# Tuning a minibinder against a bacterial DUF4065 protein

The starting design is a helical minibinder of 93 residues, set against a bacterial DUF4065 domain-containing protein.

Target: MASVFDVSNYILQLSNSIDSNERDLISNLKLQKLLYYCYGFSLVLLKKKLFNDDKIKAWPLGPVCPKVYNKYKKYESNPIPIEDIINSKLKLSGKEKELINEVYSIYGQFSAWKLKDMTHQESPWKNTKRNYAISDEEMKNFFITRLQ

Starting design: MTFKEFLRKMLEEKDEEGSLFDQILWAFGYGPKGIDNLSKEERKESGEELKEFLKDEFDNEEDFEEFSEFIDKIENLESPEEVLELLVELAEE

Predicted starting complex, target first:
């Protein structure tokens, strides 16, 4: 099973390798939202947890993985530096990478604040008591409706 | 919880797990400069969202009103240090 840090590092590597006008700046907040969408889609598309070494909690700014937040909070609202992760080997399967690529292509175009607003309108965050973990059941119920 | 319990939680939770203090500061965009820095109007909106987010955590309207006044005060502060000073002052009363 992948680590939440393997997924985080892959997302950050994608932001560095994608040649587009809006792709280069991944803050802690944006990383959290992308992790949330990757995890939610993994439950319905891969039928498995993408990671289990962190929780996704309902915070004021939307869904957040607290361990990842703590790792990157020192950069505050600034882009997360990528020099430490650009050469990292990641324990991700081909199907997991394909999932993350697709989520990034769809959701990576939005700002961190737009993604936060989107999660505030979605049942998983809305139905979870503050600072509690969002259940896989809540996520499955929502993300199944997001498949085409 | 009471407002006093809220203040104690803000002061006593460890940073390692994304403390309530961290969550509130993050919602107000405290930091040097970044892509998600908040305008004065956006900070006011975050304050109202925080009030709604935590409304049901307070035992009664009086504790929630004290919390709301605290949020209104920190909306105008300029640093995490000023927020911490306010927390200490309020907790000692």
């Amino acid at each position: 099973m992948a680590s939440v840090f393997d997924v985080s590092n892959y997302i950050l590597q994608l932001s560095n390798s994608i040649d587009s006008n809006e792709r280069d700046l991944i803050s802690n907040l944006k990383l959290q939202k992308l992790l949330y969408y990757c995890y939610g889609f993994s439950l319905v598309l891969l039928k498995k947890k993408l990671f289990n070494d962190d929780k996704i909690k309902a915070w004021p700014l939307g869904p957040v993985c607290p361990k990842v937040y703590n790792k990157y909070k020192k950069y505050e609202s600034n882009p997360i530096p990528i020099e430490d992760i650009i050469n990292s080997k990641l324990k991700l399967s081909g199907k997991e990478k394909e999932l993350i690529n697709e989520v990034y292509s769809i959701y990576g175009q939005f700002s961190a604040w737009k993604l936060k607003d989107m999660t505030h309108q979605e049942s998983p965050w809305k139905n979870t008591k503050r600072n509690y973990a969002i259940s896989d059941e809540e996520m499955k119920n929502f993300f199944i409706t997001r498949l085409q | 919880m009471t407002f006093k319990e809220f203040l104690r939680k803000m002061l006593e939770e460890k940073d390692e797990e994304g403390s309530l203090f961290d969550q509130i500061l993050w919602a107000f965009g405290y930091g040097p400069k970044g892509i998600d820095n908040l305008s004065k109007e956006e900070r006011k909106e975050s304050g109202e969202e925080l009030k709604e987010f935590l409304k049901d955590e307070f035992d009664n309207e009086e504790d929630f009103e004290e919390f709301s006044e605290f949020i209104d005060k920190i909306e105008n502060l300029e640093s995490p240090e000023e927020v911490l000073e306010l927390l200490v002052e309020l907790a000692e009363e």

Every structure and effect described here is computed, not measured.

The binder's second helix nestles W26 among target residues including L29, W59 and Y69. Its third helix lays F53 against the target's W59, P60, W125 and R130, while the connecting loop reaches the target's S27, S77 and W113.

## Round 1: Positions 16 and 23

Problem: Is binding diminished by E to S at position 16 and Q to M at position 23? E16 has a backbone hydrogen bond to target N70; Q23 touches target W59 and P60 and hydrogen-bonds to N131.

Solution: Yes, predicted binding is diminished. S16 has no stable contact, and M23 keeps the packing without the hydrogen bond. Either lost bond could contribute.

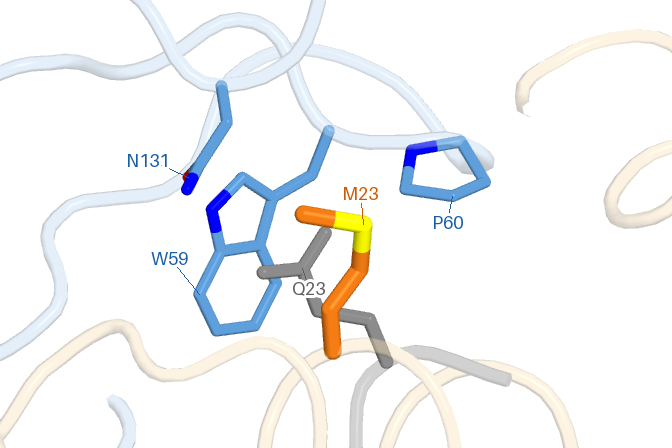
Q to M at position 23, with the old side chain gray, the new one orange, and target W59, P60 and N131 blue. The close-ups each come from a single predicted structure, whose polar contacts are dashed; the text goes by what most predictions agree on, which may be fewer bonds.

## Round 2: Positions 16, 36 and 38

Problem: Are E to K at position 16, D to R at position 36 and L to I at position 38 deleterious? E16 hydrogen-bonds to target N70 and D36 to target S27 and W113; L38 also touches that tryptophan.

Solution: Yes, they are predicted to be deleterious. All those contacts disappear, and new ones from the third helix to target W113 and K116 apparently cannot compensate.

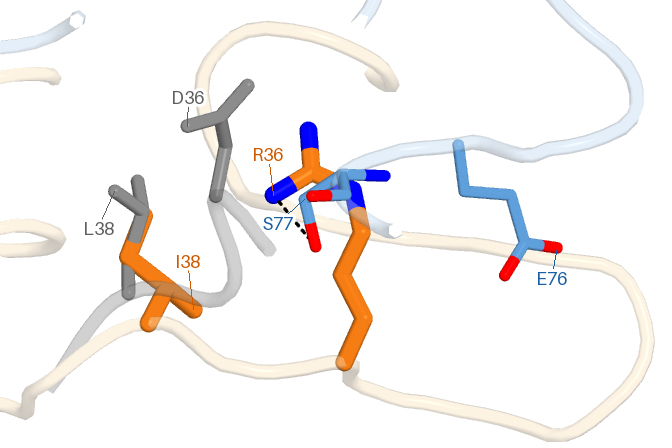
D to R at position 36 and L to I at position 38 near target E76 and S77, with the old binder overlaid on the new pose.

## Round 3: Position 42

Problem: Would E to K at position 42 be preferred over the working design? E42, in the third helix, has no stable target contact.

Solution: Yes, it is predicted to bind better and is kept. The binder's loop gains backbone hydrogen bonds to target S77 and N78, but K42 itself finds no partner, so the cause is unclear.

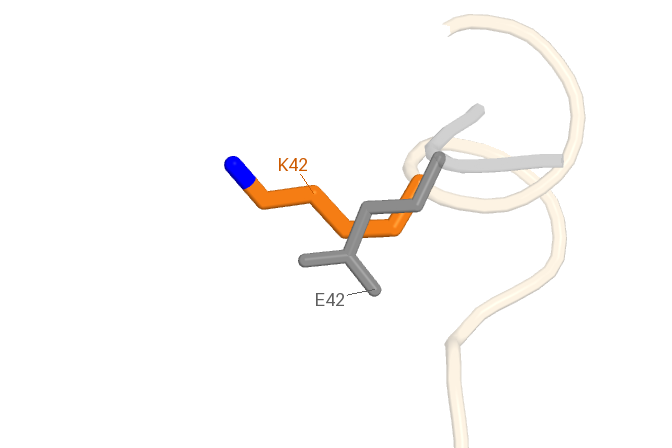
E to K at position 42, with no target residue close enough to draw.

## Round 4: Positions 27 and 31

Problem: Is binding diminished by A to Y at position 27 and G to M at position 31? A27 rests against target L61, and G31 grazes target E76.

Solution: Yes, predicted binding falls sharply, and no reliable placement emerges. Tyrosine may crowd the interface, or the loop may need glycine's flexibility.

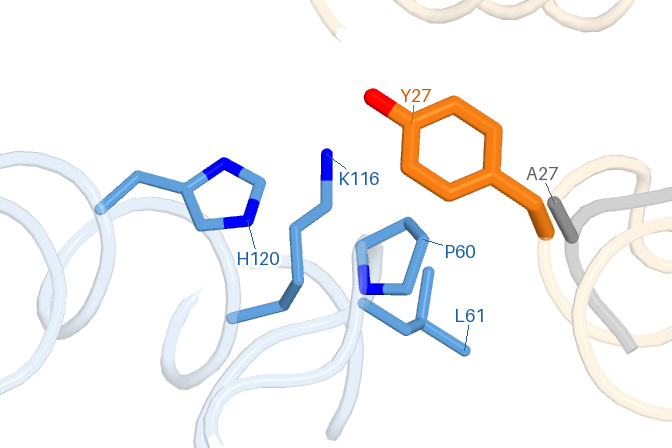
A to Y at position 27, with target P60, L61, K116 and H120.

## Round 5: Positions 35 and 49

Problem: Are I to E at position 35 and E to D at position 49 deleterious? I35 touches target L25, S27 and P79 and bonds to S77's backbone; E49 forms a salt bridge with target K116.

Solution: Yes, severely so in the prediction. E35 only brushes target W113, and D49 scarcely reaches target K116. Lost nonpolar packing and a shorter acid may both matter.

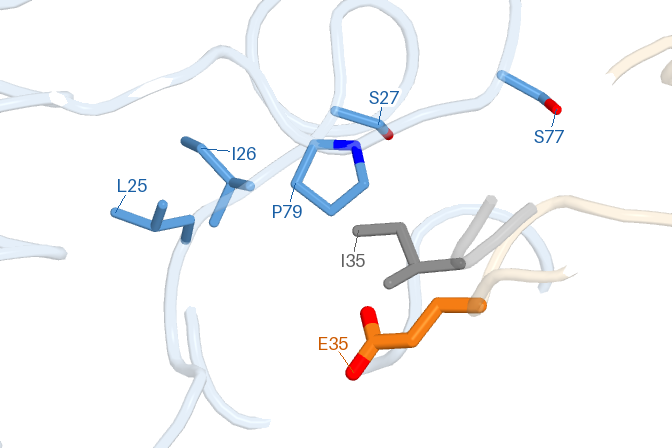
I to E at position 35, with target L25, I26, S27, S77 and P79.

## Round 6: Positions 22 and 23

Problem: Would D to L at position 22 with Q to D at position 23 be preferred? D22 touches target Y69 and pairs with K73's charge; Q23 meets target W59, P60 and N131.

Solution: No, the working design is predicted to bind far better. The variant cannot be placed with confidence, perhaps because the original polar pair helps seat the second helix.

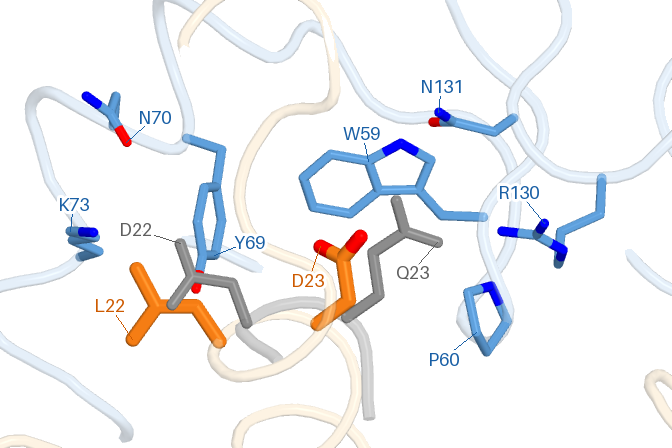
D to L at position 22 and Q to D at position 23, overlaid on the earlier pose beside target W59, Y69, K73 and N131.

## Round 7: Positions 29 and 54

Problem: Is binding diminished by G to Q at position 29 and L to F at position 54? G29 skims target S77, and L54 leans on target R130.

Solution: No, predicted binding is enhanced, and both substitutions stay. Q29 reaches target S77 and W113, while F54 spans target P60 and R130. The larger side chains probably fill unused space.

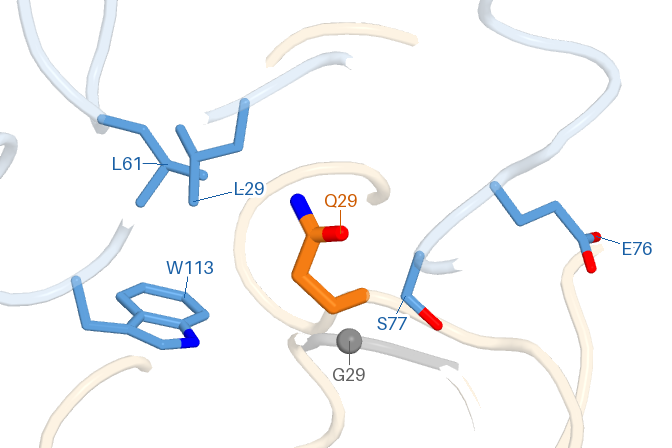
G to Q at position 29, with target L29, L61, E76, S77 and W113.

## Round 8: Positions 26 and 49

Problem: Are W to F at position 26 and E to A at position 49 deleterious? W26 contacts target N28, L29, Q32, W59, L61, V64 and Y69. E49 bridges to target K116 but lies near the acidic D117.

Solution: No, they are predicted to be advantageous and are carried forward. F26 retains every neighbor except target L61, and A49 makes no lasting contact. The smaller ring may fit more comfortably, or relieving repulsion may offset the lost bridge.

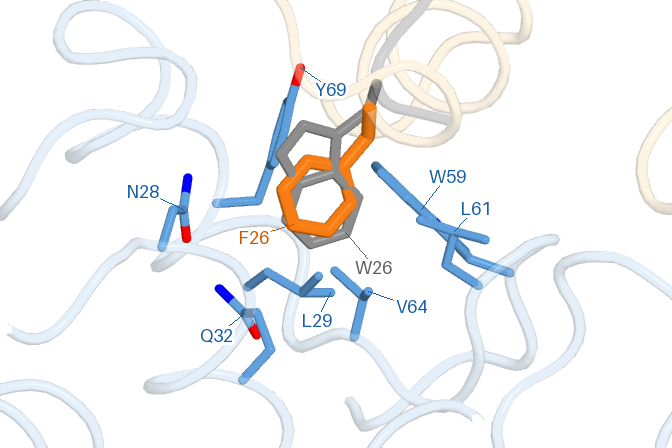
W to F at position 26, among target L29, W59, L61, V64 and Y69.

## Round 9: Positions 18, 57 and 80

Problem: Would G to V at position 18, E to G at position 57 and P to R at position 80 be preferred? G18 grazes target W59, P66 and N131, E57 salt-bridges target R130, and P80 touches target E76.

Solution: No, the working design is expected to bind better. V18 meets target P66, but G57 loses its bridge and R80 makes only glancing contact. Binder E17 also loses its bridge to target K67, so missing charge pairs are a plausible cause.

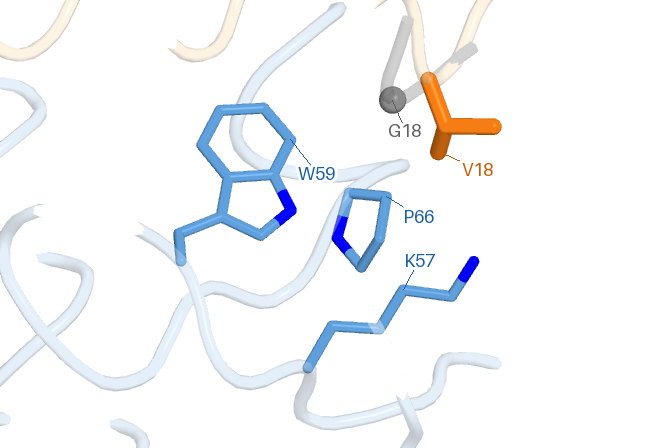
G to V at position 18, with target K57, W59 and P66.

## Round 10: Positions 29, 35 and 36

Problem: Is binding diminished by Q to L at position 29, I to E at position 35 and D to S at position 36? Q29 contacts target L29 and S77, I35 covers the patch around target L25, and D36 hydrogen-bonds to target S27.

Solution: Yes, modelled binding is greatly diminished. Binder L29 touches target S77, but E35 and S36 have no stable partners. The loop seems to lose its hold without an adequate replacement.

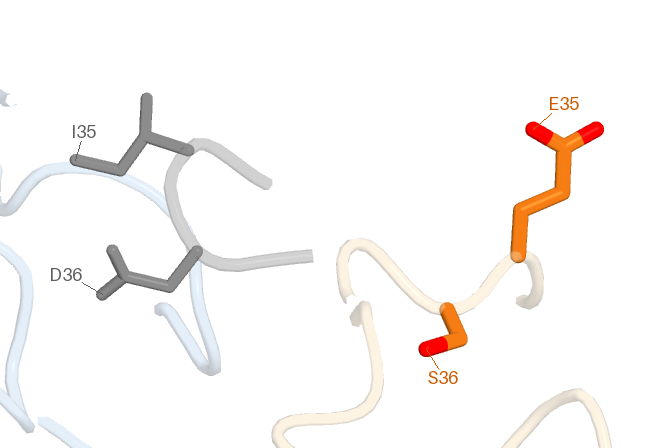
I to E at position 35 and D to S at position 36, with the old binder overlaid on the new pose and no target residue in range.

## Round 11: Positions 29, 42 and 54

Problem: Are Q to G at position 29, K to E at position 42 and F to L at position 54 deleterious? Q29 contacts target L29 and S77, K42 now touches target W113, and F54 brushes target P60 and R130.

Solution: Yes, these reversions are predicted to be strongly deleterious. G29 keeps a backbone bond to target S77 but loses its packing, while E42 and L54 change little locally. Binder E17 again loses its salt bridge, which may contribute.

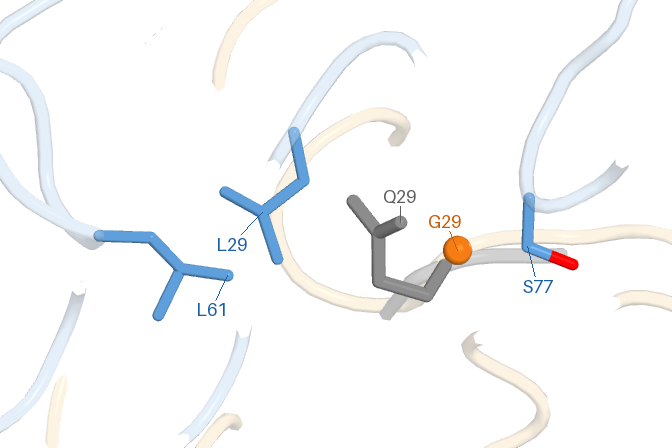
Q to G at position 29, with target L29, L61 and S77.

## Round 12: Positions 30 and 35

Problem: Would Y to L at position 30 with I to E at position 35 be preferred? Both original residues make backbone bonds to target S77, and I35 covers target L25, I26, S27 and P79.

Solution: No, neither design is predicted to bind better, so the working design stays. L30 grazes target E76, while binder G31 and E35 form backbone bonds to it. This alternative hold may explain why E35 is tolerated here.

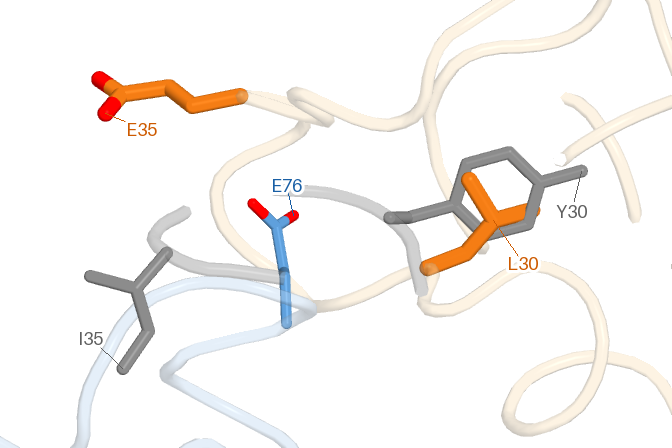
Y to L at position 30 and I to E at position 35 near target E76, with the old binder overlaid on the new pose.

## Round 13: Positions 22 and 23

Problem: Is binding diminished by D to M at position 22 and Q to I at position 23? D22 contacts target W59, Y69 and K73; Q23 contacts target W59, P60 and N131.

Solution: Yes, computed binding drops steeply. M22 and I23 still press against the target, but without the salt bridge to its K73 or the hydrogen bond to its N131. Nonpolar packing appears a poor substitute here.

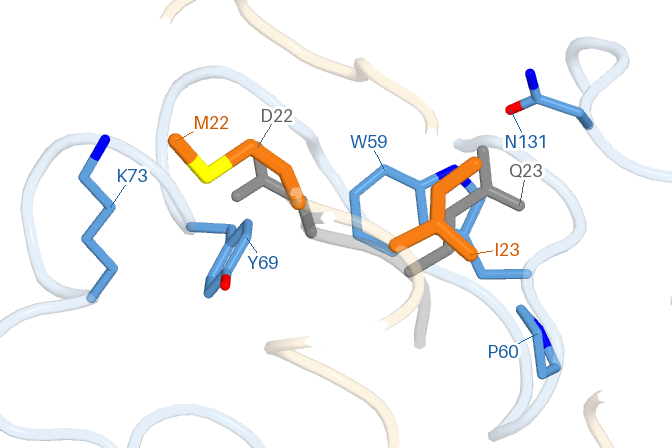
D to M at position 22 and Q to I at position 23, with target W59, P60, Y69, K73 and N131.

## Round 14: Positions 17 and 42

Problem: Are E to D at position 17 and K to E at position 42 deleterious? E17 touches target P66 and salt-bridges K67; K42 rests on target W113.

Solution: Yes, predicted binding weakens. D17 makes a backbone bond to target K57 instead, and E42 still touches target W113. Aspartate may be too short for the bridge, though round 3 suggests that losing the lysine also matters.

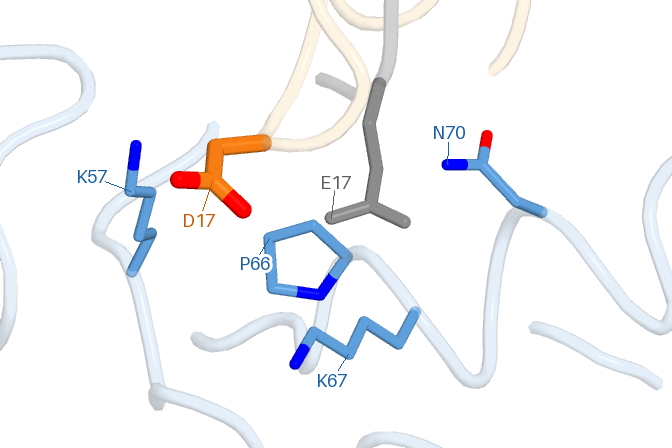
E to D at position 17, with target K57, P66, K67 and N70.

## Round 15: Positions 21, 30 and 36

Problem: Would F to L at position 21, Y to L at position 30 and D to S at position 36 be preferred? F21 has no stable target contact, Y30 makes backbone bonds to target S77, and D36 hydrogen-bonds to target S27.

Solution: Yes, the variant is predicted to bind better and is kept. L21 and L30 make little or no target contact, but binder K33 and S36 gain backbone bonds to target E76. A resettled loop may outweigh the loss of binder D22's salt bridge.

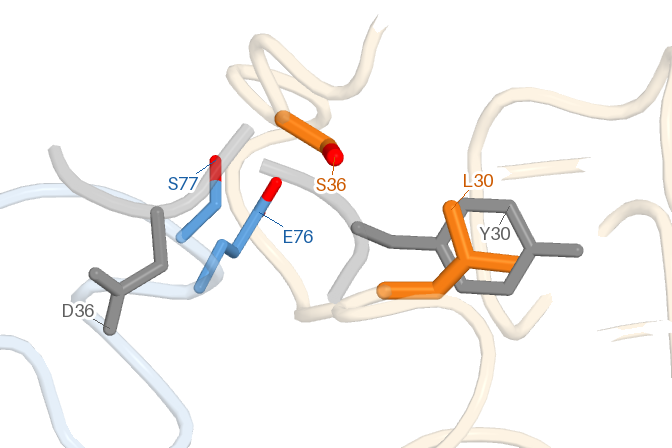
Y to L at position 30 and D to S at position 36 near target E76 and S77, with the old binder overlaid on the new pose.

## What this target wants

The best design comes from round 15 and is predicted to bind far better than the start, with a confidently modelled interface. It carries L21, F26, Q29, L30, S36, K42, A49 and F54.

Final design: MTFKEFLRKMLEEKDEEGSLLDQILFAFQLGPKGISNLSKEKRKESGEALKEFFKDEFDNEEDFEEFSEFIDKIENLESPEEVLELLVELAEE

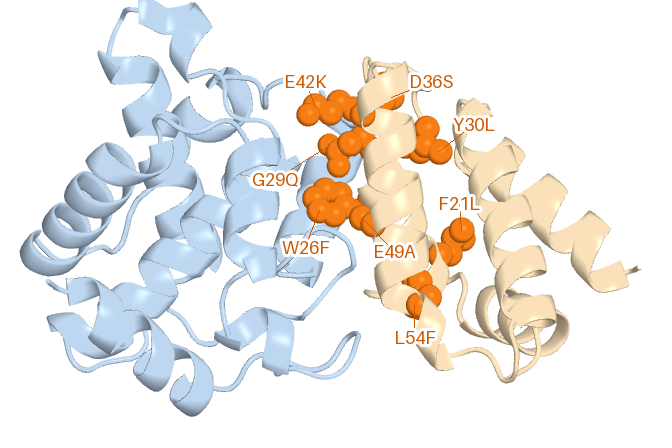
The final complex, with the target pale blue, the binder pale orange and substituted side chains as orange spheres.

The predictions favor aromatic rings around target W59, supplied by binder F26 and the never-substituted F53. Nearby, they favor the binder's polar D22 and Q23 and small A27. Long acids at positions 17 and 57 reach target K67 and R130. Lysine beats glutamate at position 42, the only substitution tested alone; Q29 with F54, and F26 with A49, help as pairs.

In the loop, the predictions favor backbone hydrogen bonds to target E76, S77 and N78. They disfavor stripping loop contacts without replacing them, adding bulk at binder positions 27 and 31 together, and making positions 22 and 23 both nonpolar.